# Interface mutations in a minibinder against ATP synthase subunit delta

The binder covers two surfaces of ATP synthase subunit delta from Bacteroidota: a largely hydrophobic face of β-strands with an adjoining helix, and a group of N-terminal helices where charged and nonpolar side chains lie close together. Helices 1 and 2 of the 94-residue binder lie mainly on the first, and helix 3 on the second. All structures and binding outcomes here are computed predictions, not experimental measurements.

Target sequence: MNTARIAVRYAKALFDLALEKNAVNGVYRDMKNISLLCTMDEVKSVISNPVIPLQKRKDAIIALAGDGADKLTINFIDLIFTHGRGEYLAAAARNFMDLTRRHRGIRQVTLTTAVPVSGEMKREMAALLDDQDPGKIEFNEQTDKSIIGGFILRVDDSYIDASVRNRLNRFRKEFSLAGYAE

Starting binder: MLSKEDFKETMEILKDFANYAREKGGDKLMLLIVRLAGRVLVEQYEKSLSKEEIKEVEEFAKLLEEFEKDLEEDKKMEKEVKKEIENGVGEKKN

The two are predicted to dock like this:
């Protein structure tokens, strides 16, 4: 399991618990503060410095979180350092904030193809997505002949352009740059 | 319309995206979407699949199985971490 995946798992665990305890707003505020603190070089050095005893690193971060921090936040900080994963704290805080925003909104999924997807495929896709998270996913299928072939996939803020058009545009740009290099 | 070369290249891009999603901690929705995109690609390739193309589809399917296993492991970790946060680390009663 790599660094990004670990941070997401810690954030998801905290988020699920905060949701269950009706503490999401308070923990969100704490995670925002922690993410800002973790941009400071002084805080980064405390988190990652192996010469500083584990308990002192935990105590320092907990103190910086402040007196008003939610108990779940305090327990989370304590746990992540006890697991030897204090370096993931900033990423976990950012992922918690992302999870909160996604929970409050409908997730958007768009698939763009050069020719229409069959009606049977569309119905099957819509049914599978709704089963995954009923009423929380908006699926849009689009046809755009200008992409020539392949697909464009967008999930919330993320996308991949695997279209023939994109590959052709990359080749054109590379050819122009090579000409300039001469 | 997809040529053989376009099919292979598009499938490679889809595999790369699936691996990227795994590395970034993608969720079950992302796995479902990548799987469905693969099915769309095969549907829009109007030709019978060659032995080589079948092998490429099988490799993609194996990658999705690995992605699914990652999600199962992640779910177990999430449950364990959630319990530990709830109970509090190191607290003792007198």

Each variant is made from, and compared with, the best design so far, called the template. Mutations always refer to the binder.

## The strand face and its flanking helices

Thr10→Asn + Asp70→Glu ranks about level with the starting design, which remains the template. In helix 1, Asn10 trades threonine's contacts with target Phe151 and Arg167 for packing on target Ala162 and a hydrogen bond to its backbone. In helix 3, the longer Glu70 preserves the salt bridge to target Arg5.

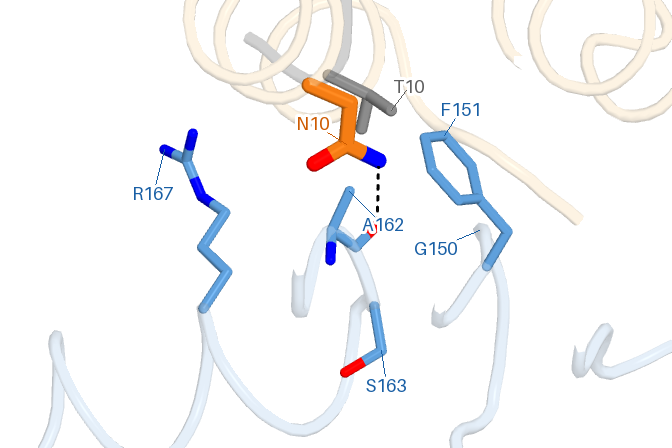
Thr10→Asn beside target Phe151, Ala162 and Arg167, with the old side chain gray, the new one orange and target residues blue. The close-ups each come from a single predicted structure, whose polar contacts are dashed; the text counts only contacts that most of the models share.

With Met30→Glu + Glu86→His, predicted affinity hardly moves. Position 30 in helix 2 lets go of target Val155. His86 still touches target Leu17, but loses both a salt bridge to target Lys21 and a like-charge approach to target Glu20, changes that may cancel.

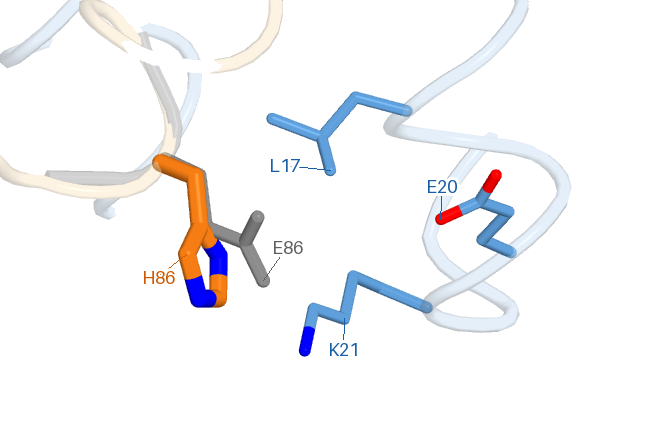
Glu86→His near target Leu17, Glu20 and Lys21.

Lys24→Met + Leu36→Tyr ranks better and becomes the template. Where Leu36 rests on target Met125, the larger tyrosine also reaches target Leu111, Met121 and Phe139 and hydrogen-bonds to Glu141. A hydroxyl-tipped ring plausibly suits this nonpolar patch with its acidic rim. Met24 settles against target Ala4, which lysine only grazes, so either mutation may contribute.

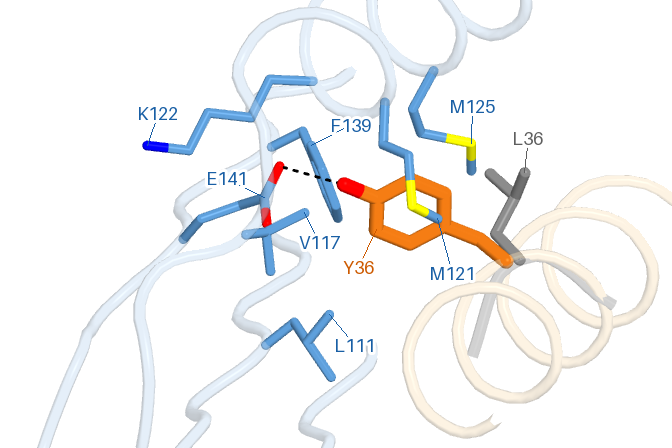
Leu36→Tyr among target Leu111, Met121, Met125, Phe139 and Glu141.

Val81→Ile + Ile85→Val leaves the ranking essentially unchanged. Ile81 adds target Arg9 to its contacts with Tyr10 and Ala13, while the shorter Val85 keeps target Leu17 and Phe76 but loses Ala13, Leu14 and Leu79. Added bulk on one turn of helix 3 may offset its removal from the next.

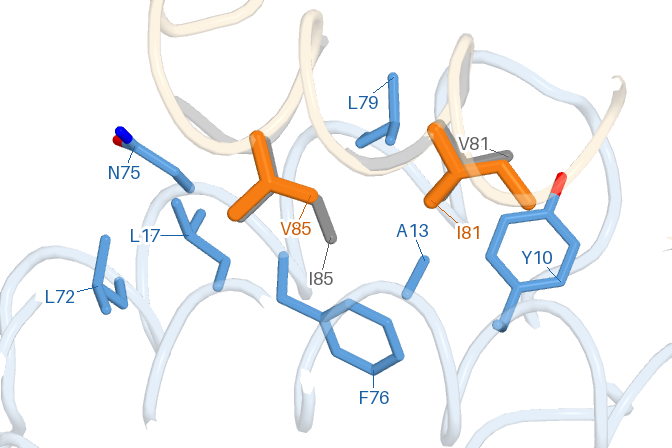
Val81→Ile + Ile85→Val against target Tyr10, Ala13, Leu17 and Phe76.

Met30→His + Ile33→Leu is predicted to bind about as well as the template. His30 takes over methionine's contact with target Val155, and Leu33 meets the same hydrophobic partners as isoleucine, including target Val109 and Leu153.

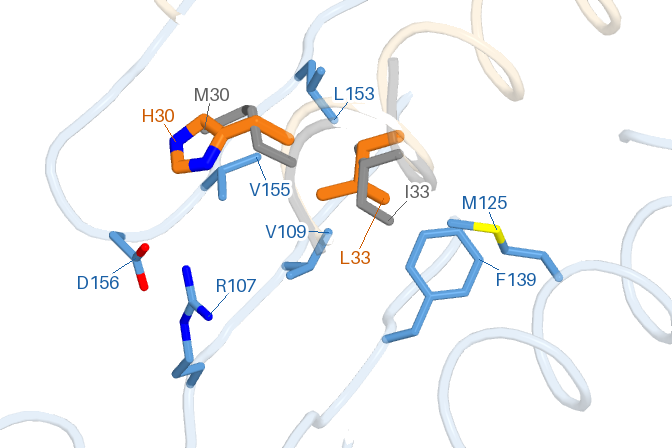
Met30→His + Ile33→Leu with target Val109, Leu153 and Val155.

For Leu29→Trp + Gly88→Met, predicted affinity falls. Near the start of helix 2, Trp29 gains target Leu129 but leaves Val109 and Val155, and binder Asp27 loses its salt bridge to target Arg107. The indole may be too bulky here. However, Met88, despite new packing on target Asn75, Asp78 and Leu79, replaces a flexible loop glycine and could also be responsible.

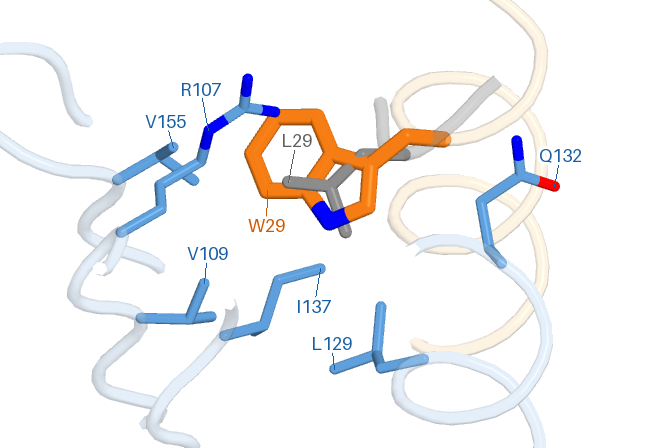
Leu29→Trp beside target Arg107, Val109, Leu129 and Ile137.

Phe17→Tyr + Tyr45→Val is predicted to bind better, and both mutations are carried forward. In helix 1, Tyr17 keeps the ring on target Ile160, adds Leu153 and hydrogen-bonds to Ser158. Neither residue at loop position 45 makes a lasting target contact, although nearby binder Leu41 now meets target Gly150 and Phe151, so an indirect effect is possible.

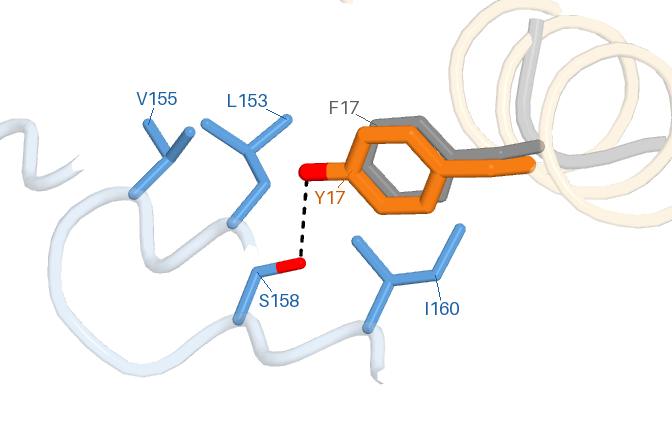
Phe17→Tyr near target Leu153, Ser158 and Ile160.

## The hydrophobic patches and their polar edges

Leu41→Ile + Glu84→Lys ranks about the same. Ile41 holds target Phe151 but gives up Gly150. Like glutamate, Lys84 lies against target Leu79 and hydrogen-bonds to His83, suggesting that the sign of the charge matters little here.

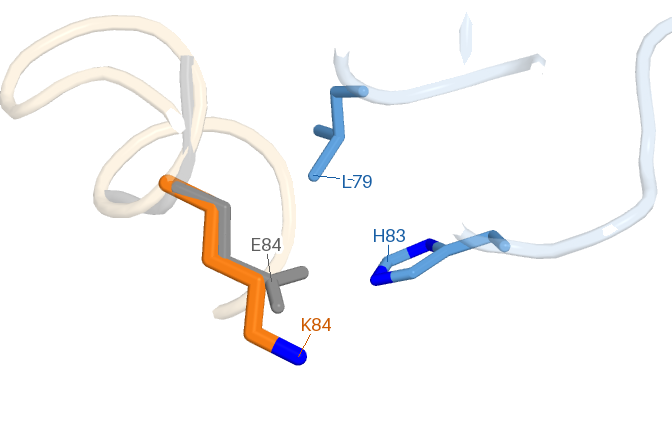
Glu84→Lys beside target Leu79 and His83.

Asp6→Glu + Ile33→Leu brings no clear change in predicted affinity. Early in helix 1, Glu6 stays on target Val164 but lacks aspartate's salt bridge to target Arg167. Leu33 shifts from target Leu153 and Val155 to Met125 and Phe139, exchanging one nonpolar surface for another.

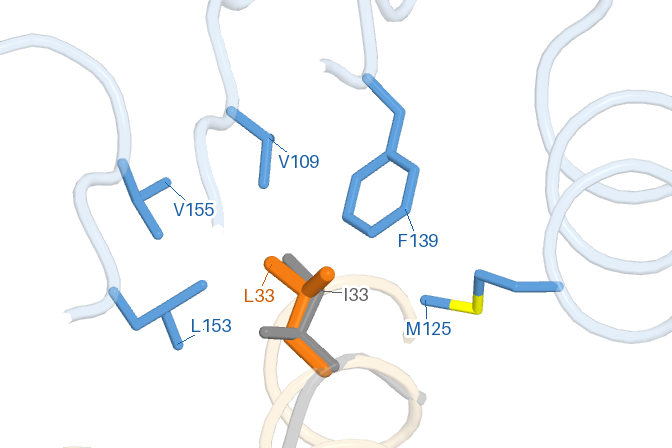
Ile33→Leu among target Val109, Met125, Phe139, Leu153 and Val155.

Tyr17→Phe + Glu84→Thr ranks worse. Phe17 loses the hydrogen bond to target Ser158 and the contact with Leu153, while Thr84 keeps target Leu79 but no longer bonds to His83. Both mutations remove a polar interaction, and either could explain the decline.

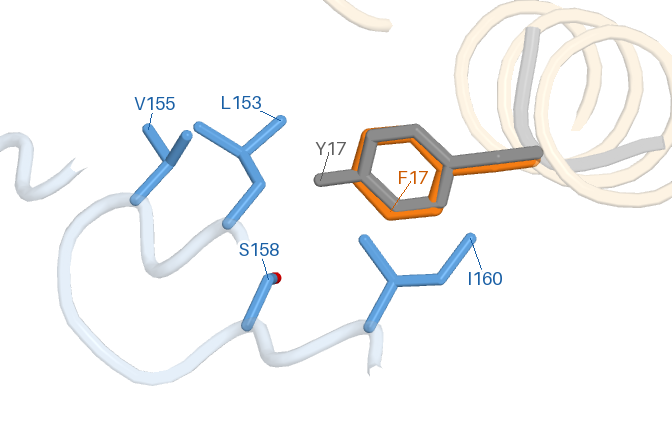
Tyr17→Phe near target Leu153, Ser158 and Ile160.

Asp74→Lys + Ile85→Val is predicted to bind worse. Asp74 forms salt bridges with target Arg5 and Arg9, and lysine replaces them with a positive charge in a basic patch. Val85 loses target Ala13 and Leu14. Charge reversal seems the likelier cause, since Val85 is tolerated in an earlier variant, though there it accompanies a larger residue 81.

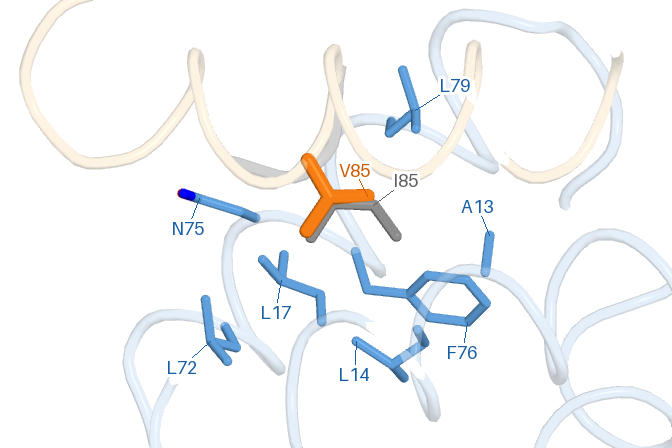
Ile85→Val against target Ala13, Leu14, Leu17 and Phe76.

With Asp6→Glu + Leu32→Phe, predicted affinity falls. Phe32 in helix 2 adds target Leu128 to leucine's contact with Gln132, but Glu6 again lacks the bridge to target Arg167, and binder Thr10 comes away from target Phe151 and Ala162. The earlier tolerance of Glu6 points tentatively to the phenylalanine or to the combination.

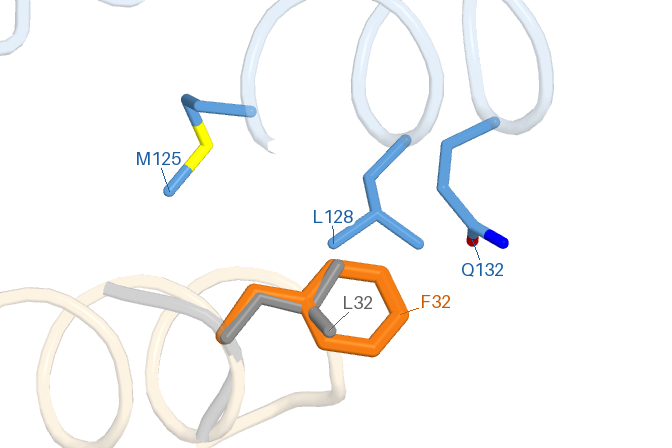
Leu32→Phe beside target Met125, Leu128 and Gln132.

## The N-terminal helices and the strand margins

Thr10→Leu + Glu78→Asp ranks better and is adopted as the template. Leu10 lies on target Ala162 and Ser163, giving up Phe151 and the hydrogen bond to the Ala162 backbone, while binder Asp6 gains packing on target Arg167. In helix 3, Asp78 reproduces glutamate's salt bridge to target Arg9 and remains near the like-charged target Asp16. These contacts do not readily explain the gain.

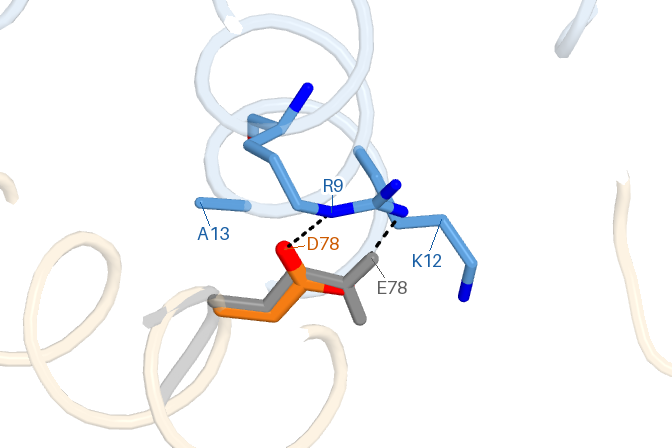
Glu78→Asp near target Arg9, Lys12 and Ala13.

Lys82→Thr + Ile85→Trp is predicted to bind far worse. Lys82 runs along target Ala13, Asp16 and Leu17 and forms a salt bridge with Glu20, none of which threonine maintains. Trp85 stays in the hydrophobic patch but loses target Ala13 and the hydrogen bond from its own backbone to target Asn75. Loss of the lysine, crowding by the indole, or both may be responsible.

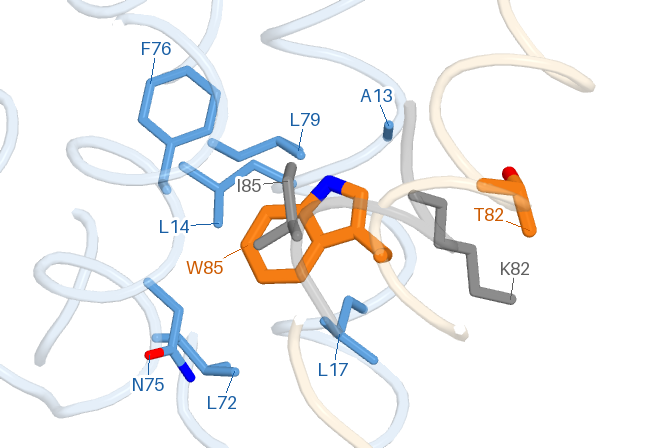
Lys82→Thr + Ile85→Trp against target Ala13, Leu17, Asn75 and Phe76.

Tyr17→Phe + Ala37→Arg ranks worse. Phe17 touches target Leu153 and Ile160 but cannot hydrogen-bond to Ser158. In helix 2, Arg37 extends alanine's contact with target Phe151 to Leu111, bringing a charge onto nonpolar surface. Both variants that remove the Tyr17 hydroxyl decline, which suggests that it helps, although neither isolates it.

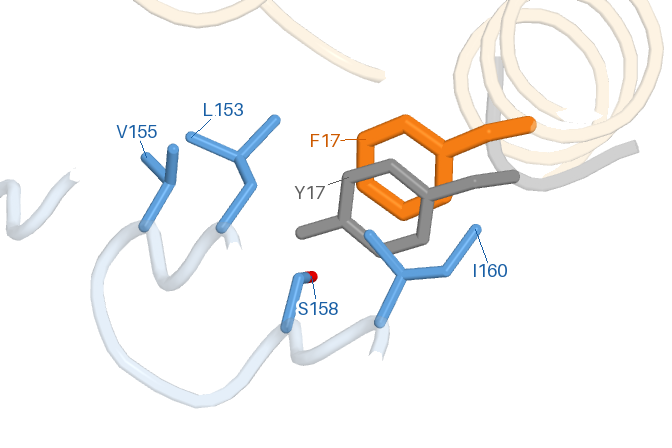
Tyr17→Phe with target Leu153, Val155, Ser158 and Ile160.

For Arg22→Ala + Met30→Arg, predicted affinity falls. Position 22 only brushes target Arg5 with either side chain. Arg30 retains target Val155 and gains a hydrogen bond to Ser158, but sits near target Arg102 and Arg107, where repulsion may outweigh that bond.

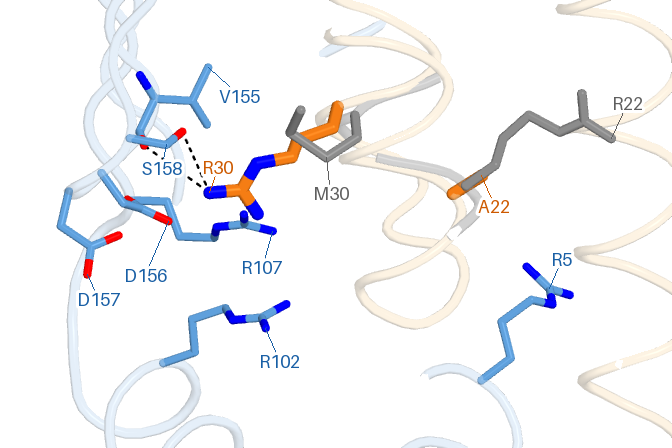
Arg22→Ala + Met30→Arg with target Arg5, Arg102, Arg107 and Ser158.

With Leu10→Ser + Met30→His, predicted affinity rises, and the variant becomes the template. Ser10 leaves target Ser163 but restores the hydrogen bond to the backbone of Ala162. His30 exchanges packing on target Val155 for a hydrogen bond to Asp156, which it does not form in the earlier His30 variant. Either new bond may help, and the gain comes even though binder Tyr17 loses its bond to target Ser158.

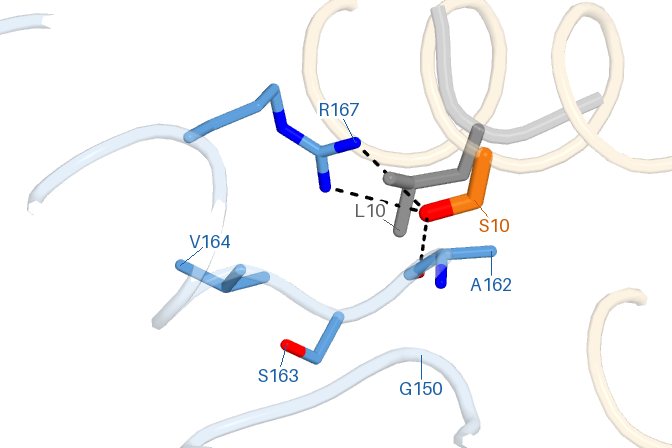
Leu10→Ser beside target Ala162, Ser163 and Arg167.

Ile33→Leu + Glu91→Asn ranks about level with the template and is not retained. Leu33 adds target Met125 and Phe139, while binder Leu29 loses target Val109. Loop position 91 has no persistent target contact before or after.

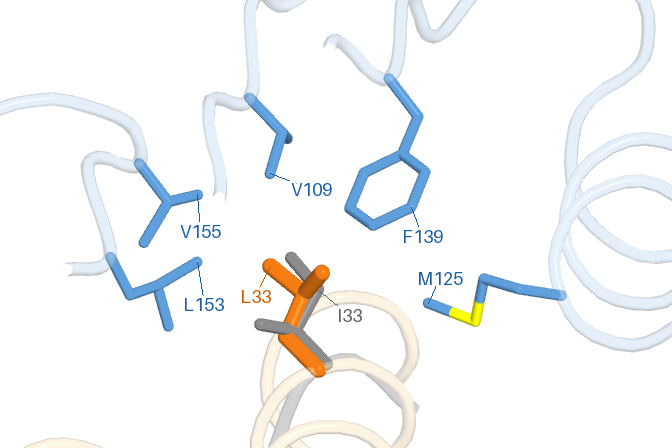
Ile33→Leu among target Val109, Met125, Phe139 and Leu153.

## The whole interface

The best design is the Leu10→Ser + Met30→His variant, which ranks far better than the start and has a confidently predicted interface. Relative to the start, it carries Thr10→Ser + Phe17→Tyr + Lys24→Met + Met30→His + Leu36→Tyr + Tyr45→Val + Glu78→Asp.

Final binder: MLSKEDFKESMEILKDYANYAREMGGDKLHLLIVRYAGRVLVEQVEKSLSKEEIKEVEEFAKLLEEFEKDLEEDKKMDKEVKKEIENGVGEKKN

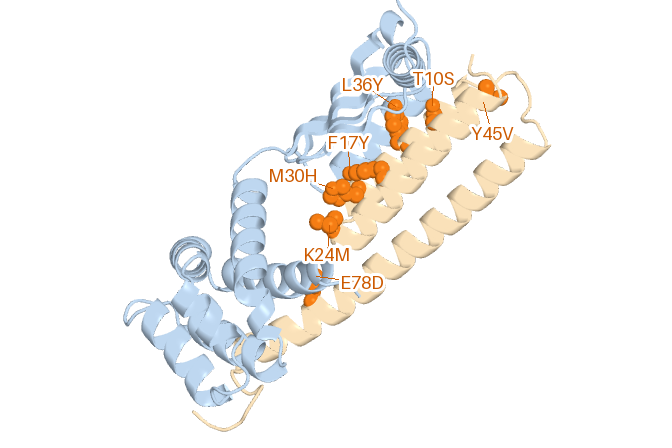
The final complex, with the target pale blue, the binder pale orange and side chains that differ from the start as orange spheres.

Because the mutations come in pairs, preferences at single positions are inferences. On the strand face, the predictions favor aliphatic residues at binder positions 29, 33 and 41, with leucine and isoleucine about equivalent at the latter two. Around them, they favor side chains that can hydrogen-bond: Tyr36 reaching target Glu141, Tyr17 beside target Ser158 and Ile160, and His30 facing target Asp156. Position 10 accepts varied chemistry, with serine in the best design.

On the N-terminal helices, the predictions favor acidic residues at binder positions 70, 74 and 78 opposite target Arg5 and Arg9, lysine at 82 opposite target Glu20, and valine or isoleucine at 81 and 85. They argue against positive charge at binder positions 30, 37 and 74, large aromatic rings at 29, 32 and 85, and trimming Tyr17 or Lys82.